# Nanobody mutations against a flatworm polysaccharide biosynthesis domain protein

The target was a polysaccharide biosynthesis domain-containing protein from Platyhelminthes, possibly just one domain of it, and the binder was a 115-residue nanobody. All structures and binding effects described here were inferred by computation, not observed in experiments.

Target sequence: MPPELELCWATKAYQHAEIHFNLLCALPDTRLLKLTSLDDVIYQRFEEIFNGMELKSMDELQLKSESSKATWRDFCNEFKEKVDDFNFATLLRLDASKGYDATNTCIVPRIQFLTIEIARNRRGLNDTRTLQKYNKKIS

Starting design: QVQLQESGGGLVQAGGSLRLSCAVSGITFSIANLYWYRQAPGKQRELVAIIYSDGSTYYADSAKGRFTISRDNTKNTVYLQMDNLKPEDTAVYYCNALKELYQYWGQGTQVTVSS

Predicted starting complex, target first:
Amino acid sequence: MPPELELCWATKAYQHAEIHFNLLCALPDTRLLKLTSLDDVIYQRFEEIFNGMELKSMDELQLKSESSKATWRDFCNEFKEKVDDFNFATLLRLDASKGYDATNTCIVPRIQFLTIEIARNRRGLNDTRTLQKYNKKIS
Amino acid sequence: QVQLQESGGGLVQAGGSLRLSCAVSGITFSIANLYWYRQAPGKQRELVAIIYSDGSTYYADSAKGRFTISRDNTKNTVYLQMDNLKPEDTAVYYCNALKELYQYWGQGTQVTVSS
Repeated sequence: MPPELELCWATKAYQHAEIHFNLLCALPDTRLLKLTSLDDVIYQRFEEIFNGMELKSMDELQLKSESSKATWRDFCNEFKEKVDDFNFATLLRLDASKGYDATNTCIVPRIQFLTIEIARNRRGLNDTRTLQKYNKKIS
Repeated sequence: QVQLQESGGGLVQAGGSLRLSCAVSGITFSIANLYWYRQAPGKQRELVAIIYSDGSTYYADSAKGRFTISRDNTKNTVYLQMDNLKPEDTAVYYCNALKELYQYWGQGTQVTVSS
């Protein structure tokens, strides 16, 4: 990838993360936050395939293992053409109790990001009060 | 190219009503989540209401019981009906569309509530 395209991608990825984090901090209860028109379908399929998956504090090495990548690839392909940019590289927080910083982010396909964050919301893992500690106020 | 245009703002007496509209183009409206925000002078922008693509809604405490968000997918328009207006509702009101975390803003419309 040319360096100027890589910089443009990085800028868009950080803007996407900022929009997401501002939403998490804006609501008193993120259980009510909806990210897509398909949240119910995405969450149902996630629960069927990834039963018992730890979402609060994720290990990047486990997430990027060959078996995990194979399972996620099949899952993500179910949403090809249903979610815009479904496989686009997206920043994901590893620890749901923290913000987007260099030690707490990894890159995943966009649908994987959406799936994990929908599940975090529904399980109450995105606690607004905790996350507001990391947020700068919107001016 | 996504465009949002707010209208319906103006000057109104306390206790009165206004209906804000926001016409949206350049995005598949039926799958977007629509937001109203407001910003009073010297204050930070705050969320007022959300209407999701499935029609479900959320209201900030300051709006609950007085404001109603709605959408018309045939006109690609989101509305904010504001009743029993108070001077503290005076602000620039912004429409915001969010399609799977891709965010688009309108230019805002001024609402002024006199006592």

Residues are numbered sequentially along each chain, without an antibody numbering scheme. The starting design sat on the target mainly through CDR3. Binder L101 packed against target H16, H20 and F113, and binder Q103 against target I19. Binder K99 and E100 formed salt bridges with target D84 and R110, respectively, while binder Y102 hydrogen-bonded to target D85. From the other loops, binder I31 touched target S37 and binder Y58 touched target P28.

## CDR3 at target I19 and CDR2 at target K34

Predicted binding was greatly improved under Q103E. Glutamate packed on target I19 just as glutamine had, but the pose shifted. Binder Y58 gained a contact with target L32, binder E100 lost its salt bridge and backbone hydrogen bond to target R110, and binder Y102 left target H16. The new charge had no evident partner, so the gain may have come from the reseating. The mutation was carried forward.

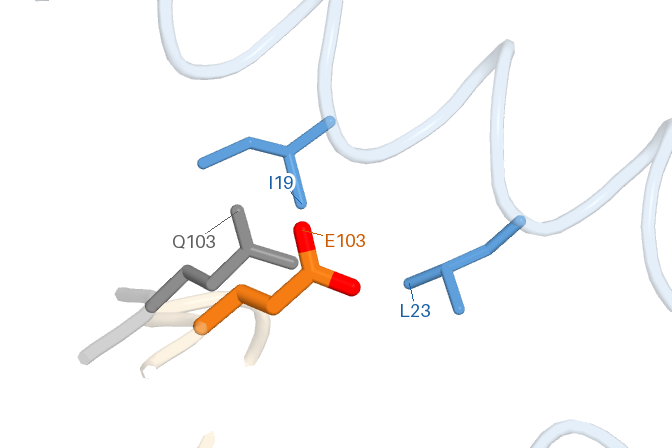
Q103E beside target I19 and L23, with the old side chain gray, the new one orange and target residues blue. Only one of the repeated predictions is pictured each time, with dashes for its possible hydrogen bonds; a bond that most other predictions lack is treated as absent in the text.

Adding S53D was expected to gain further affinity. This CDR2 serine had made no lasting contact, whereas aspartate formed a salt bridge with target K34, taking it over from binder D54. Position 53 may be the better place from which to meet that lysine. Q103E/S53D became the best design so far.

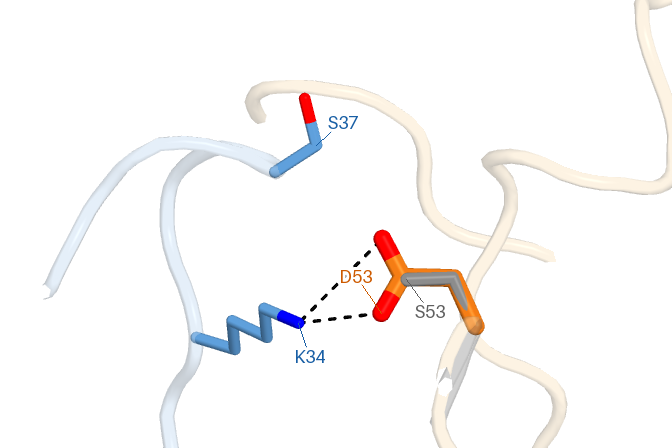
S53D with target K34 and S37.

## The CDR3 tip and CDR1

Checked in silico, E100L looked like a major downgrade. The glutamate had packed on target T36 and hydrogen-bonded to the backbone of target D84, despite lying near that residue's negative charge. With leucine, the complex could not be modelled reliably. Removing the like charge apparently did not make up for losing the hydrogen bond, and E100 stayed.

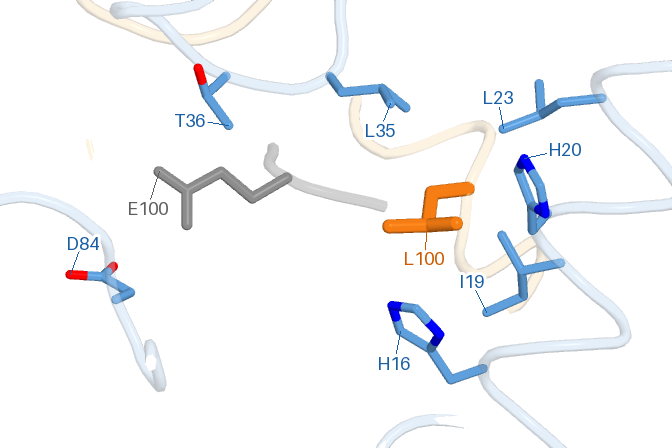
E100L laid onto the earlier design's pose, among target residues including L35, T36 and D84.

I31D, in CDR1, left computed binding about where it was. By this stage the isoleucine had no persistent target contact, and aspartate found none either. Binder Y58 lost its packing on target P28 at no clear cost. The mutation was not kept.

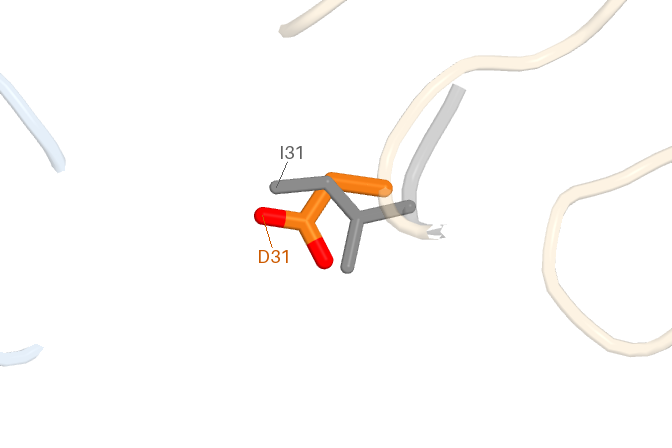
I31D, with no target residue close enough to be drawn.

For E100D, predicted affinity was lower than for the best design so far. Aspartate remained near the charge of target D84 and made a backbone hydrogen bond to target R110, but lost both the T36 packing and the bond to the D84 backbone. Together with the leucine result, this suggested that the position needed glutamate's reach as well as its polar tip.

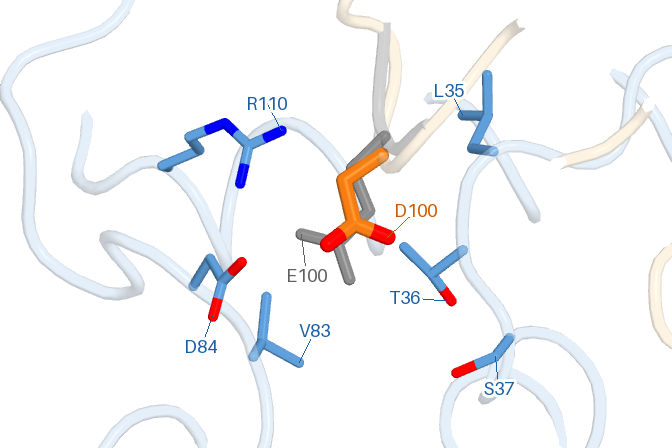
E100D with target T36, D84, R110 and their neighbors.

Modelled binding was severely impaired under K99Q. The lysine had formed a salt bridge with target D84, and the neutral glutamine left the design without a dependable pose. The positive charge probably both held D84 and eased the approach of binder E100 next door, so it was retained.

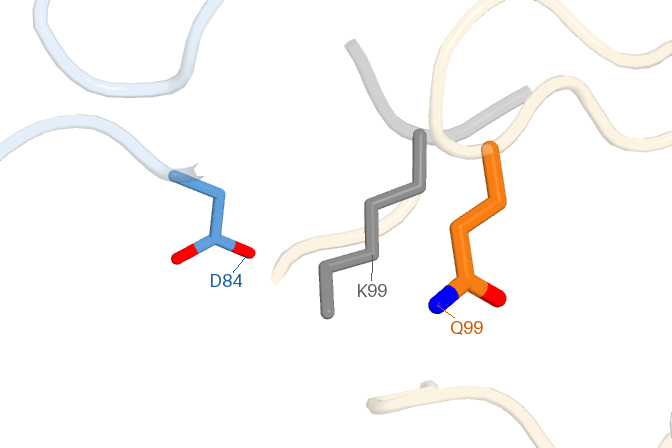
K99Q laid onto the earlier design's pose, beside target D84.

## The target loop from L32 to S37

The N33Y variant was expected to lose much of its affinity. The CDR1 asparagine had only grazed target K34. Tyrosine packed against that lysine and hydrogen-bonded to the backbone of target T36, but binder Y52 lost its packing on target L32. The bulky ring may have disturbed a more valuable contact than those it made, and the design was set aside.

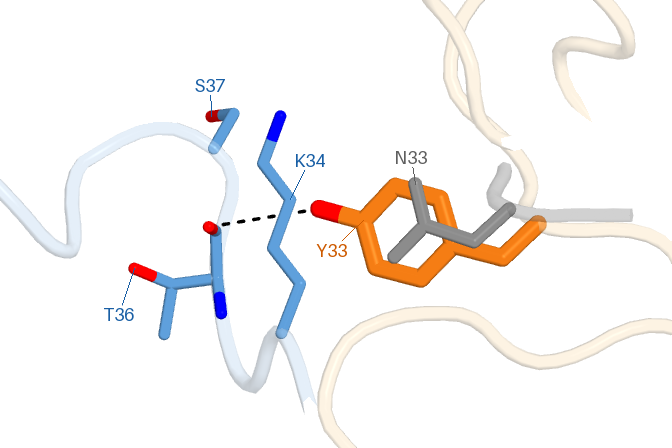
N33Y with target K34, T36 and S37.

Y52F looked like a steep downgrade in the calculations. This CDR2 tyrosine had packed on target L32 and K34 and hydrogen-bonded to the L32 backbone. Phenylalanine lacks only the hydroxyl, yet no convincing pose emerged. The hydrogen bond likely helped fix the ring against the loop, and Y52 stayed.

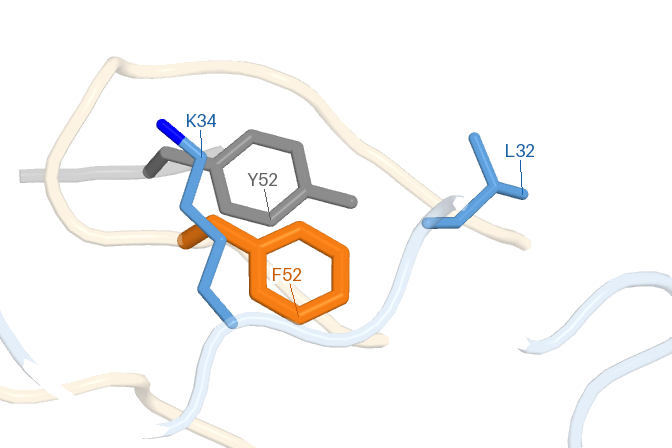
Y52F with target L32 and K34.

D54G sharply weakened predicted binding and was dropped. Aspartate had been only lightly in touch with target K34, and glycine made no regular contact. So small a contact hardly explained the loss. Possible causes were less negative charge near the lysine or a more flexible CDR2.

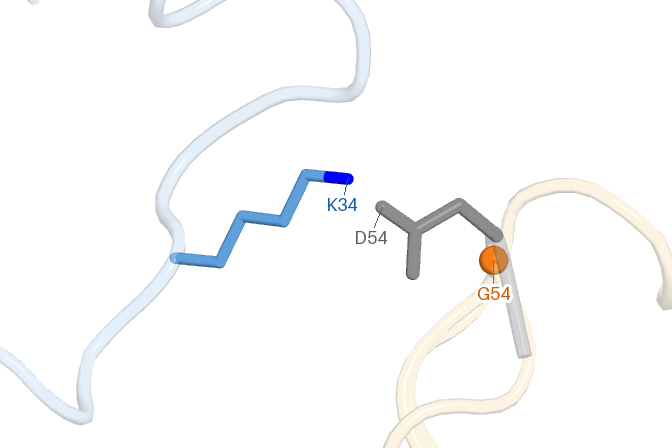
D54G beside target K34.

## The target's helical face and its rim

With E103D, computed affinity was far below that of the best design so far. Glutamate had packed on target I19, while the shorter aspartate gave no trustworthy placement of the binder. Since glutamine had also done much worse than glutamate, the position seemed to need both the charge and the length. E103 remained.

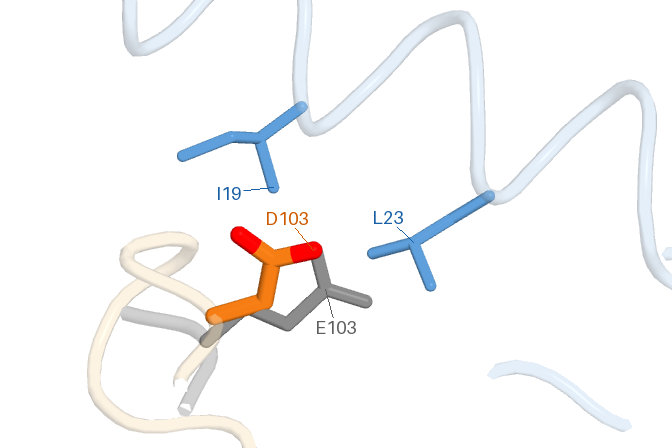
E103D with target I19 and L23.

Predicted binding was heavily impaired under Y35F. The CDR1 tyrosine had brushed target L27 and L33, whereas phenylalanine packed on target L23. Meanwhile, binder Y52 lost its packing on target L32, and the salt bridge to target K34 passed from binder D53 back to D54. Removing the hydroxyl seemed to unsettle CDR2, and the mutation was not adopted.

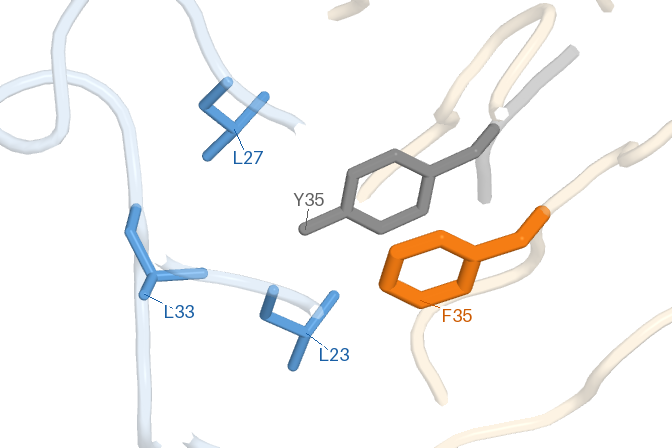
Y35F with target L23, L27 and L33.

The L101F variant was expected to bind far more weakly. Leucine had nestled among target H16, H20, L35 and F113, and with phenylalanine the binder's position became uncertain. The pocket probably could not accommodate the larger, flat ring, so leucine stayed.

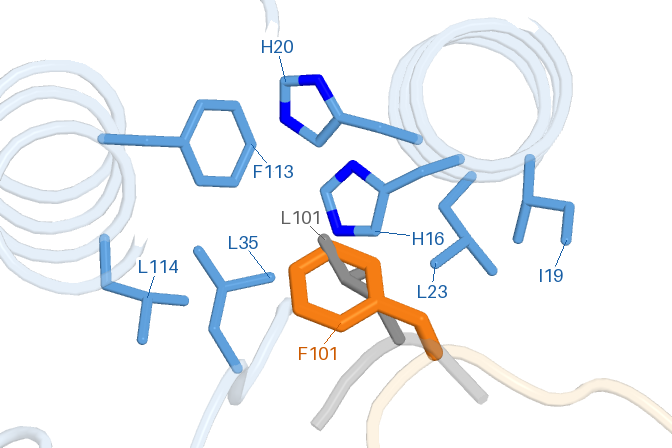
L101F in the target pocket that includes H16, H20, L35 and F113.

In silico, L98V looked like a downgrade. The CDR3 leucine had packed on target L23, which valine, one carbon shorter, scarcely reached. The loss was consistent with poorer burial of a hydrophobic patch, and L98 was retained.

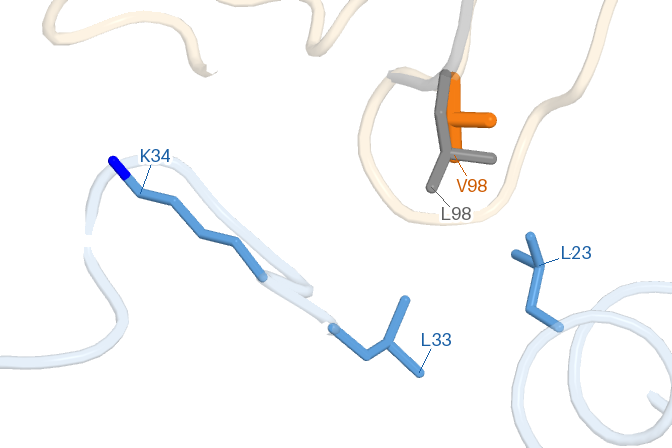
L98V with target L23, L33 and K34.

L101V greatly weakened modelled binding and was discarded. Leucine's fit against target H16, H20, L35 and F113 gave way to a complex with no reliable pose. Valine presumably underfilled the pocket. With a larger and a smaller hydrophobic residue both faring badly, shape appeared to matter beyond hydrophobicity alone.

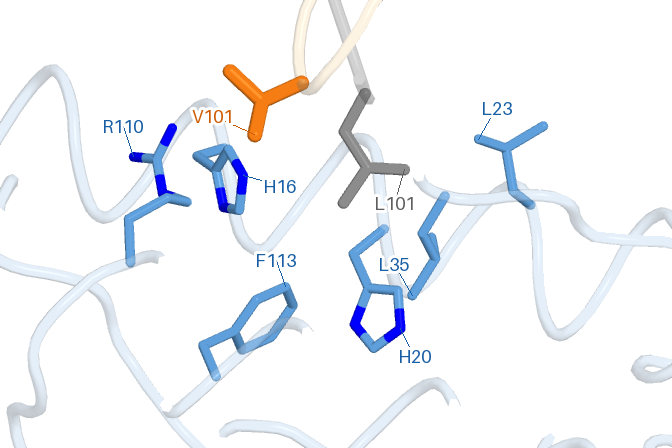
L101V laid onto the earlier design's pose, among target residues including H16, H20, L35 and F113.

## CDR2 along target L27 to K34

For Y58I, predicted affinity was much lower than for the best design so far. Tyrosine had lain across target P28 and L32, and the isoleucine design could not be placed with confidence. Aromatic rings pack well against proline, and a short branched chain probably could not cover the same surface. Y58 stayed.

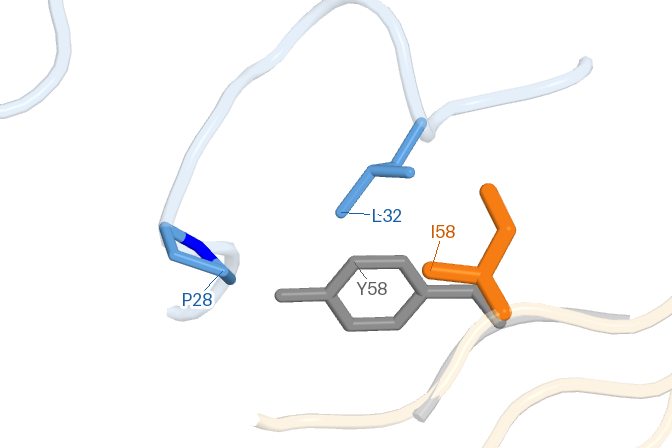
Y58I laid onto the earlier design's pose, with target P28 and L32.

Computed binding was badly impaired under I50A, which was not carried forward. Isoleucine had made only glancing contact with target L27 and L32, yet alanine left the pose unresolved. Direct contacts explained little here, though I50 may have supported the nearby binder tyrosines.

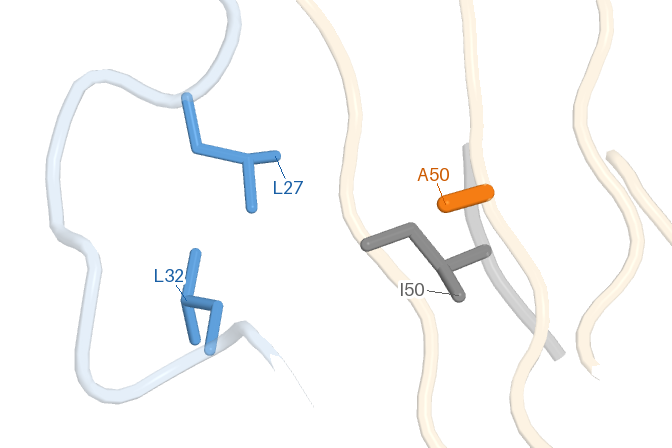
I50A with target L27 and L32.

The Y52R variant was expected to lose a great deal of affinity. Arginine kept the hydrogen bond to the target L32 backbone and the packing on L32 and K34, and binder D53 even gained a contact with target S37. The contacts therefore did not account for the result. A flexible, positive side chain beside target K34 may have been a poor substitute for a rigid ring with a hydroxyl, and tyrosine was kept.

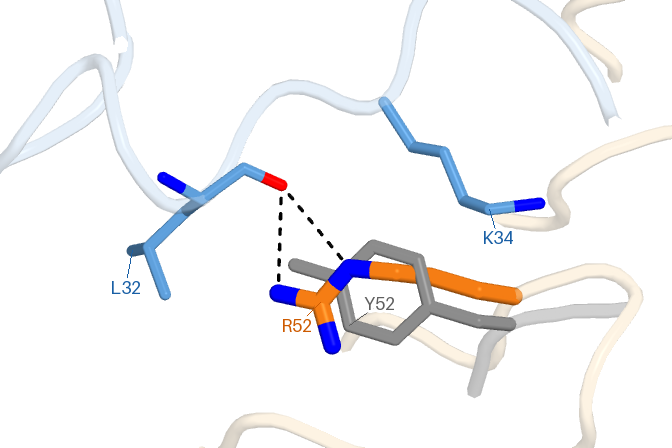
Y52R with target L32 and K34.

D54E looked like a wash in the calculations. The longer glutamate turned a faint contact with target K34 into a salt bridge, perhaps adding little because binder D53 already paired with that lysine. Set against the glycine result, this suggested that either acid would serve. The mutation was not kept.

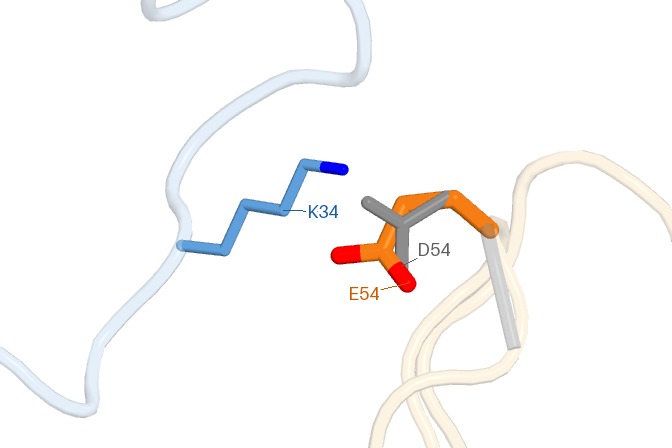
D54E beside target K34.

## What the predictions favor at this interface

The best design overall was Q103E/S53D. It was predicted to bind far better than the starting design, although its modelled interface was only moderately confident.

Final design: QVQLQESGGGLVQAGGSLRLSCAVSGITFSIANLYWYRQAPGKQRELVAIIYDDGSTYYADSAKGRFTISRDNTKNTVYLQMDNLKPEDTAVYYCNALKELYEYWGQGTQVTVSS

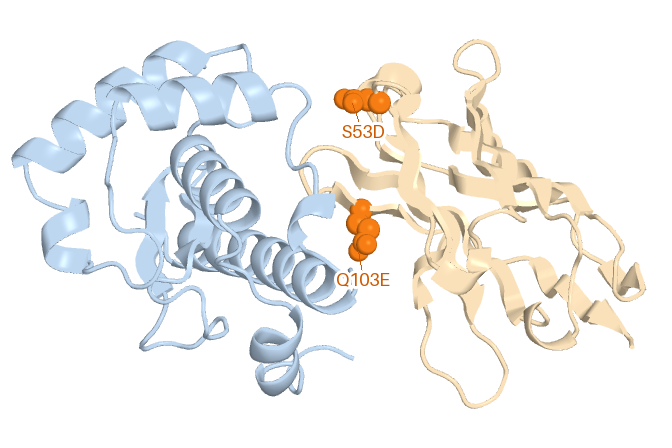
The whole final complex, with the target pale blue, the binder pale orange and the side chains that differ from the start as orange spheres.

On the target's helical face, the predictions favored leucine at binder 101 for the pocket of H16, H20, L35 and F113, leucine at 98 against L23, and glutamate at 103 over I19. At target D84, they favored a positive lysine at binder 99 and a glutamate at 100 long enough to hydrogen-bond to the backbone. Binder Y102 also bonded to target D85, but was never varied.

Along the target loop from P28 to K34, they favored tyrosines at binder 52 and 58, with aspartate at 53 and either acid at 54 near K34. Binder N33, Y35 and I50 were best left alone despite their light contacts, while position 31 tolerated an acid. The changes to avoid were shortening the side chains that reached the target, resizing L101, removing the hydroxyl of Y35 or Y52, neutralizing K99 or E100, and placing bulk at 33, arginine at 52 or glycine at 54.